Mutations in a minibinder against a stress-response A/B barrel protein

The target was a stress-response A/B barrel domain-containing protein from Plectosphaerellaceae.

Target sequence: MPFVQVTQIQFKELVVDEEVKSICDGALALKASCLHPTTGQPLIKSITGGIDQSTEGRQGGMTHVFVTEFETEDDRRIYVNEDQQHRKFCEQLSDMTAKISIVDFAPGVF

Starting binder sequence: NAEIVYLTFMLQKHINSLAYHKRELKEVRAMLKSGKGDGKTPAELRKDEKDYELAIVKTKAKIVKTKRELKAAQ

Here is the predicted structure of the unmutated complex.
């Protein structure tokens, strides 16, 4: 069963734009570095992201979004709870963020 | 041109951030005036106020910088 994680980030205004871009490139690179410990295949099926372009005034301060897809619930569980590259990335990200929102869903399940 | 697209998108993001910080600052100031702080002390609210004031200054500077870069890229 596929799973999707949506991550919304408000970066601190003290962080310069060039460093925000650098950490965002690092998020995309997790697909290549976060590997299943047994199969050696990527835990991440796909990841995309971008800068908020909303015009409705409802972004709640969020500046960037990532959408991460997993082939299986187990891949997501390993990524979230066990993967060391993900953990190291989250530590780096946490120093740069004012606010973060993370929600996970199975497509089509309401 | 990828640089122009990036700078255009970053400019919109900064405009959105500025509007957000201004709304939050207005809300914090209203809480200080009313004495109803939604679980925060007046000291915490005054810190929030200063943080949003700084964020507004920083965001305005980023808008000026991004507009300058966008003009130079065109």

All structures and binding outcomes were predicted by a computer model, and none was measured.

Relative to the starting design, N16Q/S17R/K60E made the predicted interaction much weaker. In binder helix 1, N16 had hydrogen-bonded to target D52, S54 and Q59, whereas the longer Q16 held no stable contact. Binder R17 gained a salt bridge to target E13 and a hydrogen bond to the target G61 backbone, while position 60 in helix 2 stayed off the interface. Losing the asparagine's bonds may have outweighed these gains, although the mutations were not tested separately.

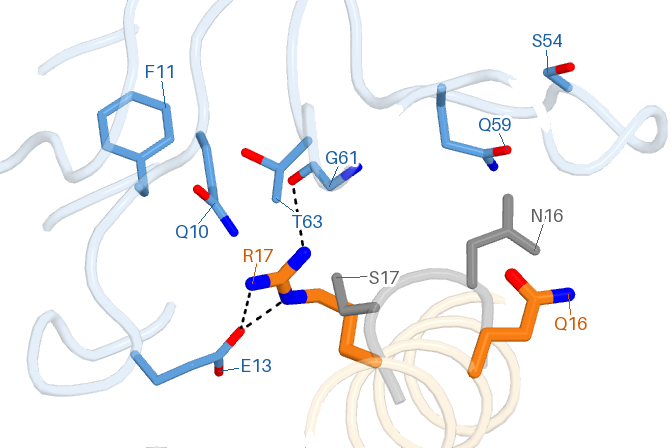
N16Q and S17R near target Q10, F11, E13, S54, Q59, G61 and T63, with old side chains in gray, new ones in orange and target residues in blue. Only one of the repeated predictions is pictured each time, with dashes for its possible hydrogen bonds; the discussion ignores those that don't recur across predictions.

The K58V candidate's predicted affinity rose above that of the starting design. In binder helix 2, lysine had rested against target E13 and L14, and valine touched only E13. Elsewhere, binder K13 gained a salt bridge to target E13, and binder K62 packed against target D17. The compact valine may have let these lysines settle around the acidic residues. K58V was carried forward.

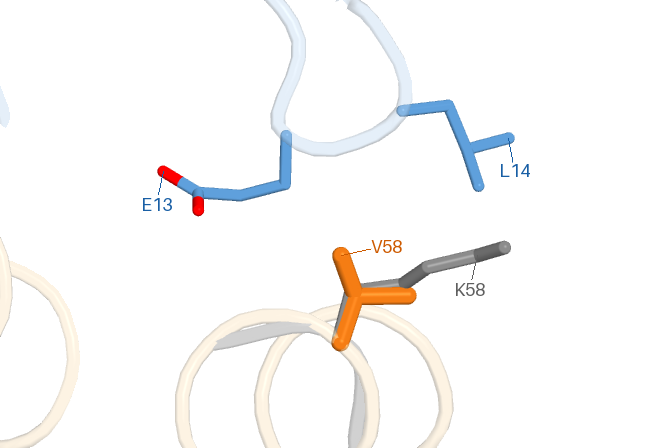
K58V beside target E13 and L14.

With Q12S/L54F/K62R, modelled binding dropped sharply from the best design so far. Binder S12 only grazed target Q53, where glutamine had packed, while F54 preserved the contact with target L14. Binder R62 kept a hydrogen bond to the target E13 backbone but lost the lysine's bond to the V15 backbone and its salt bridge to D17. This suggested position 62 as a source of the decline, without isolating it.

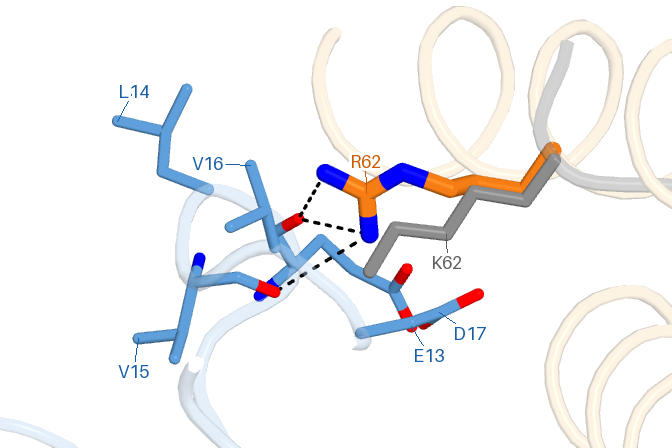
K62R with target E13, L14, V15, V16 and D17.

Benchmarked against the best design so far, K62G ranked lower for predicted binding. Removing the side chain eliminated its hydrogen bonds to the backbone of target E13 and V15 and its salt bridge to D17. Binder H14 also lost its hydrogen bond to target D17. The lysine's amino group appeared to tie this loop and the adjoining helix to the binder, and glycine may also have loosened binder helix 2.

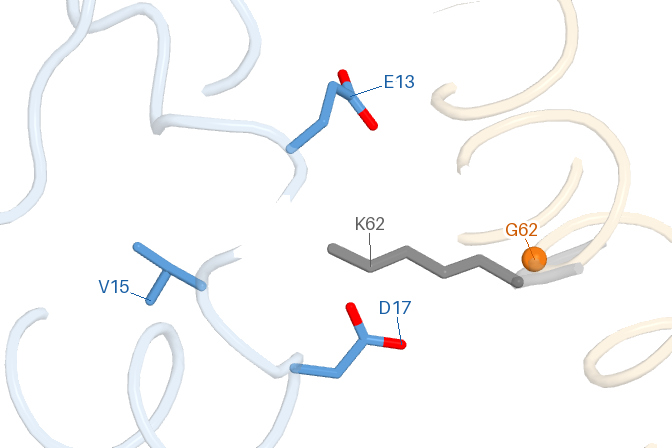
K62G with target E13, V15 and D17.

H14Y made the computed interaction much weaker than that of the best design so far. Tyrosine at this helix 1 position still hydrogen-bonded to target D17. However, binder M10 no longer packed against that aspartate, and binder Y6 lost contact with target K21 and I51. The larger ring may have preserved its own bond at the cost of displacing the neighbouring turns of the helix.

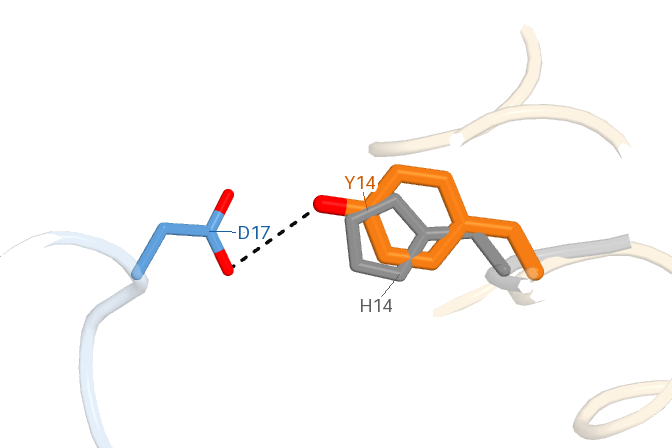
H14Y beside target D17.

The expected affinity of the candidate with K62R alone sank far below the best design so far. Arginine retained the hydrogen bonds to the backbone of target E13 and V15 but neither packed against nor formed a salt bridge with target D17. Binder K65 also lost its salt bridge to target E18. Positive charge therefore seemed insufficient here. Because glycine had cost less, the bulky guanidinium group probably imposed a penalty beyond the missing contacts.

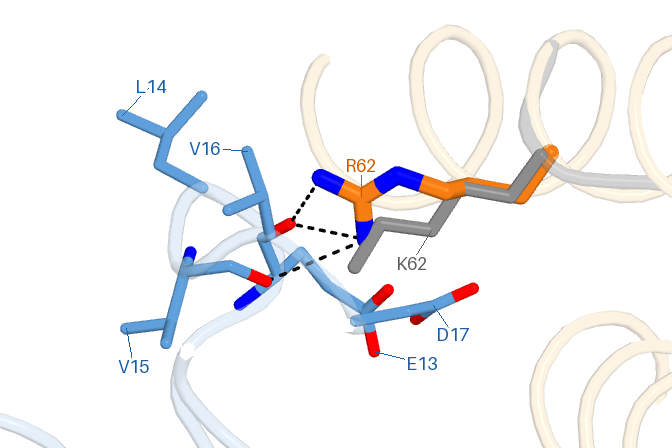
The single mutation K62R near target E13, L14, V15, V16 and D17.

Given Y20E, predicted binding dropped steeply. The tyrosine ring in binder helix 1 had lain against target loop residues G60 and G61, whereas glutamate found no lasting partner. Further along the helix, binder Y6 lost its contacts with target K21 and I51. Glycines leave the backbone exposed, offering a surface that probably suited a flat ring better than a carboxylate.

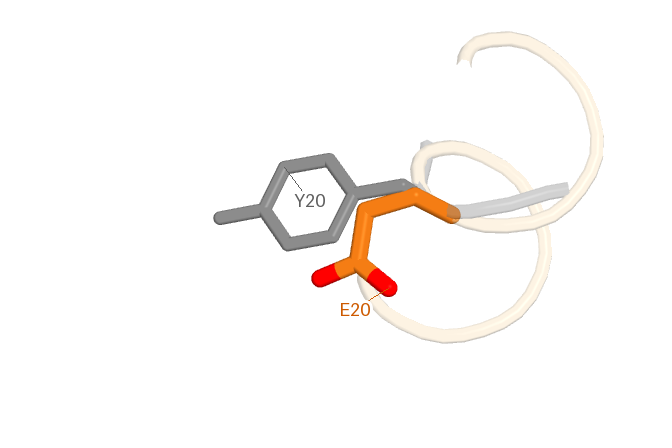
Y20E, with the previous binder superimposed on the new pose and no target residue near enough to draw.

Against the best design so far, S17Y ranked far lower for predicted binding. The small serine in helix 1 had only brushed the target, whereas tyrosine hydrogen-bonded to target Q10 and the G61 backbone and also packed against E13 and T63. Meanwhile, binder K13 lost its salt bridge to target E13, and binder N16 its hydrogen bond to target D52. The ring may have acted as a wedge, making new contacts while separating more valuable ones.

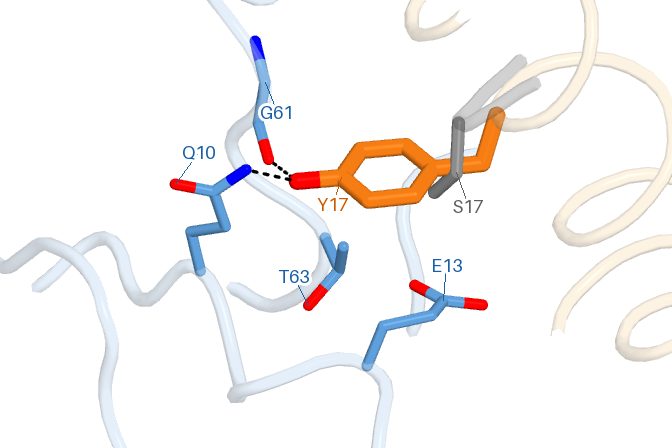
S17Y among target Q10, E13, G61 and T63.

Relative to the best design so far, Y20T made the modelled interaction much weaker. Like glutamate, threonine gave up the packing against target G60 and G61, and binder Y6 again lost its contacts. A similar result from a neutral side chain suggested that the missing ring mattered more than the added charge.

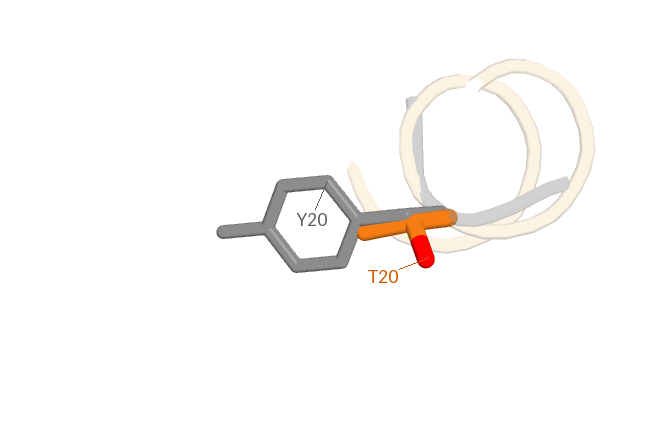
Y20T, with the previous binder overlaid on the new pose and no target residue within drawing range.

The M10L/Y20W/E69K candidate's predicted affinity rose above the best design so far. Binder L10 packed against target D17 and I51 as methionine had, and W20 covered target G60 and G61 while also reaching Q10. In helix 2, E69K replaced a like-charge pairing with a salt bridge to target E18, although binder K65 lost its own bridge to that residue. Binder S17 gained a hydrogen bond to target E13. The broader ring and the charge reversal were both plausible contributors, but neither was isolated. All three mutations were carried forward.

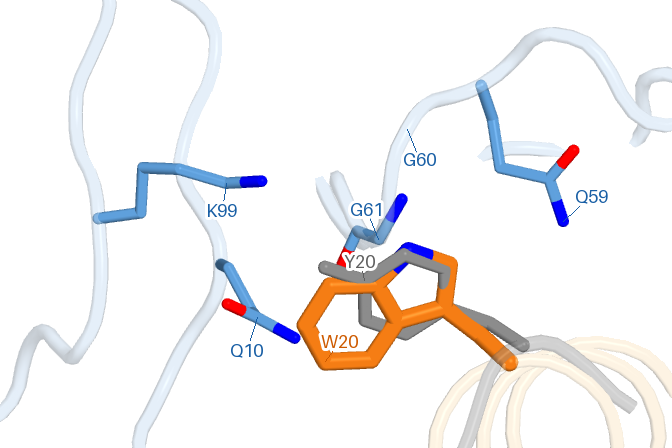
Y20W with target Q10, Q59, G60, G61 and K99.

With S17L, computed binding dropped. Leucine packed against target G61 and T63 but could not replace the serine's hydrogen bond to target E13, and binder K13 lost its salt bridge to the same glutamate. Together with the tyrosine and arginine candidates, this suggested that position 17 accommodated large side chains poorly.

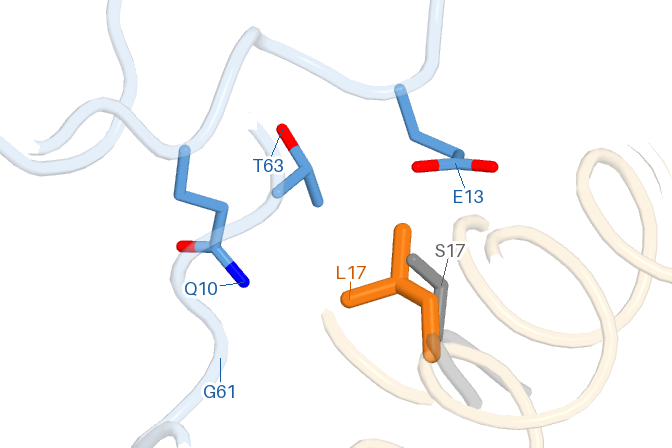
S17L among target Q10, E13, G61 and T63.

The M31E candidate ranked about equally with the best design so far for predicted binding. Neither methionine nor glutamate at this helix 1 position made a persistent contact with the target, which probably explained the tolerance. The mutation was not retained.

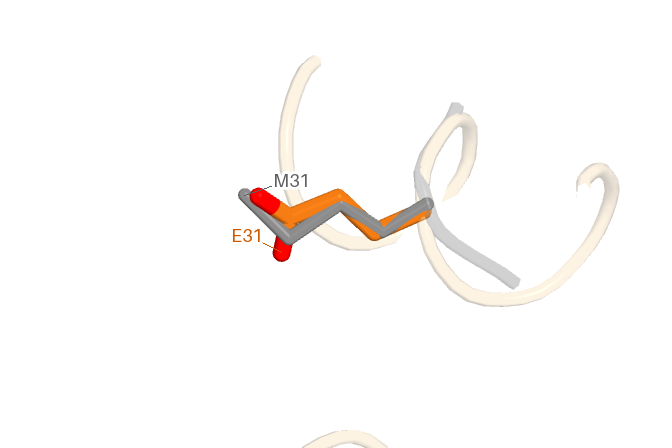
M31E, with no target residue close enough to show.

F9Y/L54K/A55S made the predicted interaction neither appreciably stronger nor weaker. Binder Y9 kept the packing and backbone hydrogen bond with target Q53, while in helix 2, K54 still lay against target L14 and S55 against target E13. The added hydroxyl groups brought no new bonds, and the aliphatic part of lysine presumably stood in for leucine. The best design so far was unchanged.

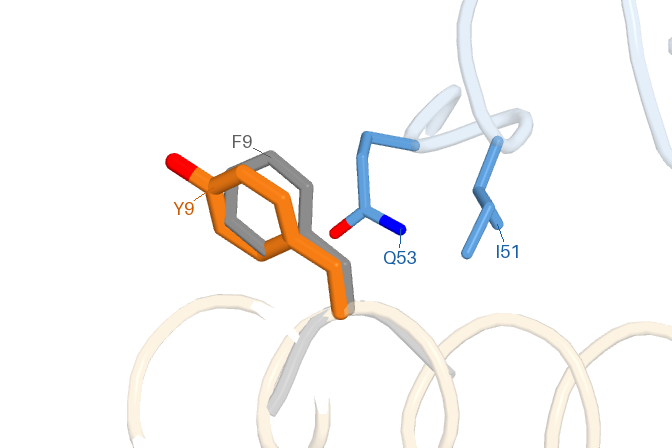
F9Y beside target I51 and Q53.

The modelled affinity of Q12L/A55N/T59Y sank far below the best design so far. Binder position 12 remained in only marginal contact with target Q53. In helix 2, N55 gained a hydrogen bond to target E13, while Y59 exchanged the threonine's hydrogen bond to it for packing. Binder H21 also gained a bond to that glutamate, but binder K13 and S17 lost theirs, and W20 parted from target Q10. The larger side chains may have crowded target E13, although no single mutation could be held responsible.

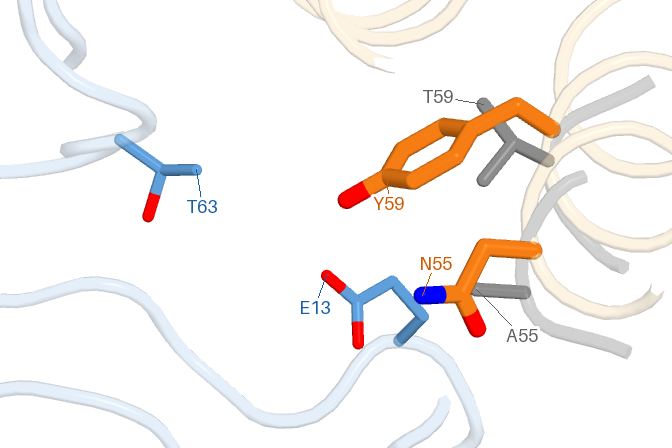
T59Y and A55N near target E13 and T63.

Given F9A, predicted binding rose. Alanine in helix 1 still packed against target Q53, but the backbone hydrogen bond to that residue disappeared, as did the contact between binder Y6 and target I51. The contacts did not explain the improvement, though the aromatic ring was apparently dispensable. F9A was carried forward.

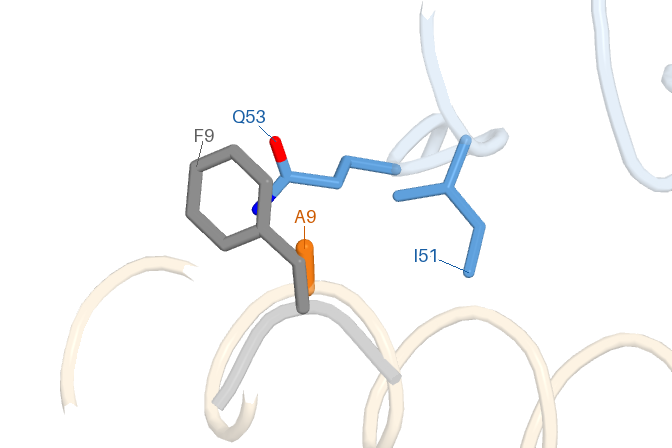
F9A beside target I51 and Q53.

Benchmarked against the best design so far, L54N ranked about equally for predicted binding. Asparagine only skimmed target L14, where leucine had packed, and binder Y6 regained its contact with target I51. Close packing at this helix 2 position seemed to contribute little, and the mutation was not kept.

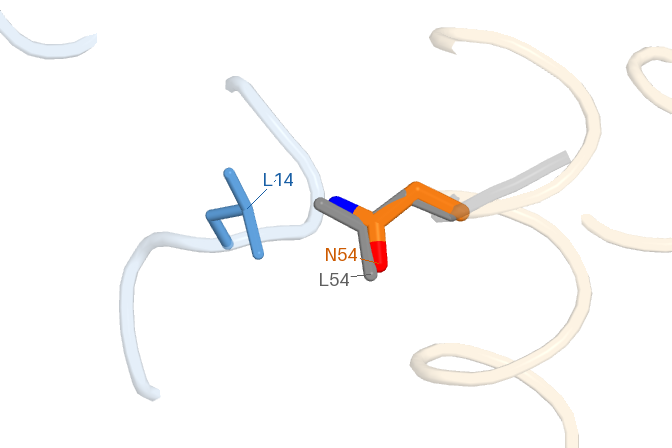
L54N beside target L14.

The best design overall carried F9A/M10L/Y20W/K58V/E69K. It ranked far above the starting design for predicted binding, and its interface was modelled with confidence.

Final binder sequence: NAEIVYLTALLQKHINSLAWHKRELKEVRAMLKSGKGDGKTPAELRKDEKDYELAIVVTKAKIVKTKRKLKAAQ

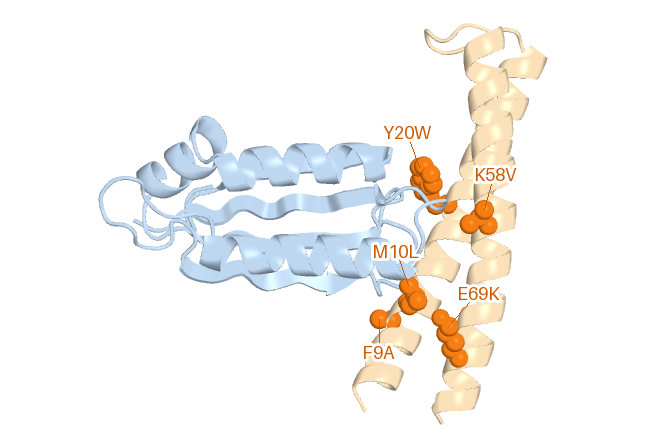
The final complex, with the target in pale blue, the binder in pale orange and side chains that differ from the starting design as orange spheres.

Overall, the predictions favored a binder that met target E13, D17 and E18 with lysines and modestly sized hydrogen-bond donors. Binder K62 engaged target E13, D17 and the loop backbone, and neither arginine nor glycine could replace it. Binder K13, S17 and T59 bonded to target E13, H14 to target D17, and N16 to target D52, S54 and Q59. The predictions also favored an aromatic ring at binder position 20 over target G60 and G61, valine at 58 and alanine at 9. Tryptophan at 20, leucine at 10 against target I51 and lysine at 69 opposite target E18 were supported only as a group. Binder positions 31 and 54 appeared tolerant.

The predictions disfavored removing the ring at binder position 20 and enlarging the side chains at 14, 17 or 62, even where this added contacts. Combinations containing N16Q or A55N/T59Y also fared poorly, suggesting that the existing polar networks were worth more than extra bulk.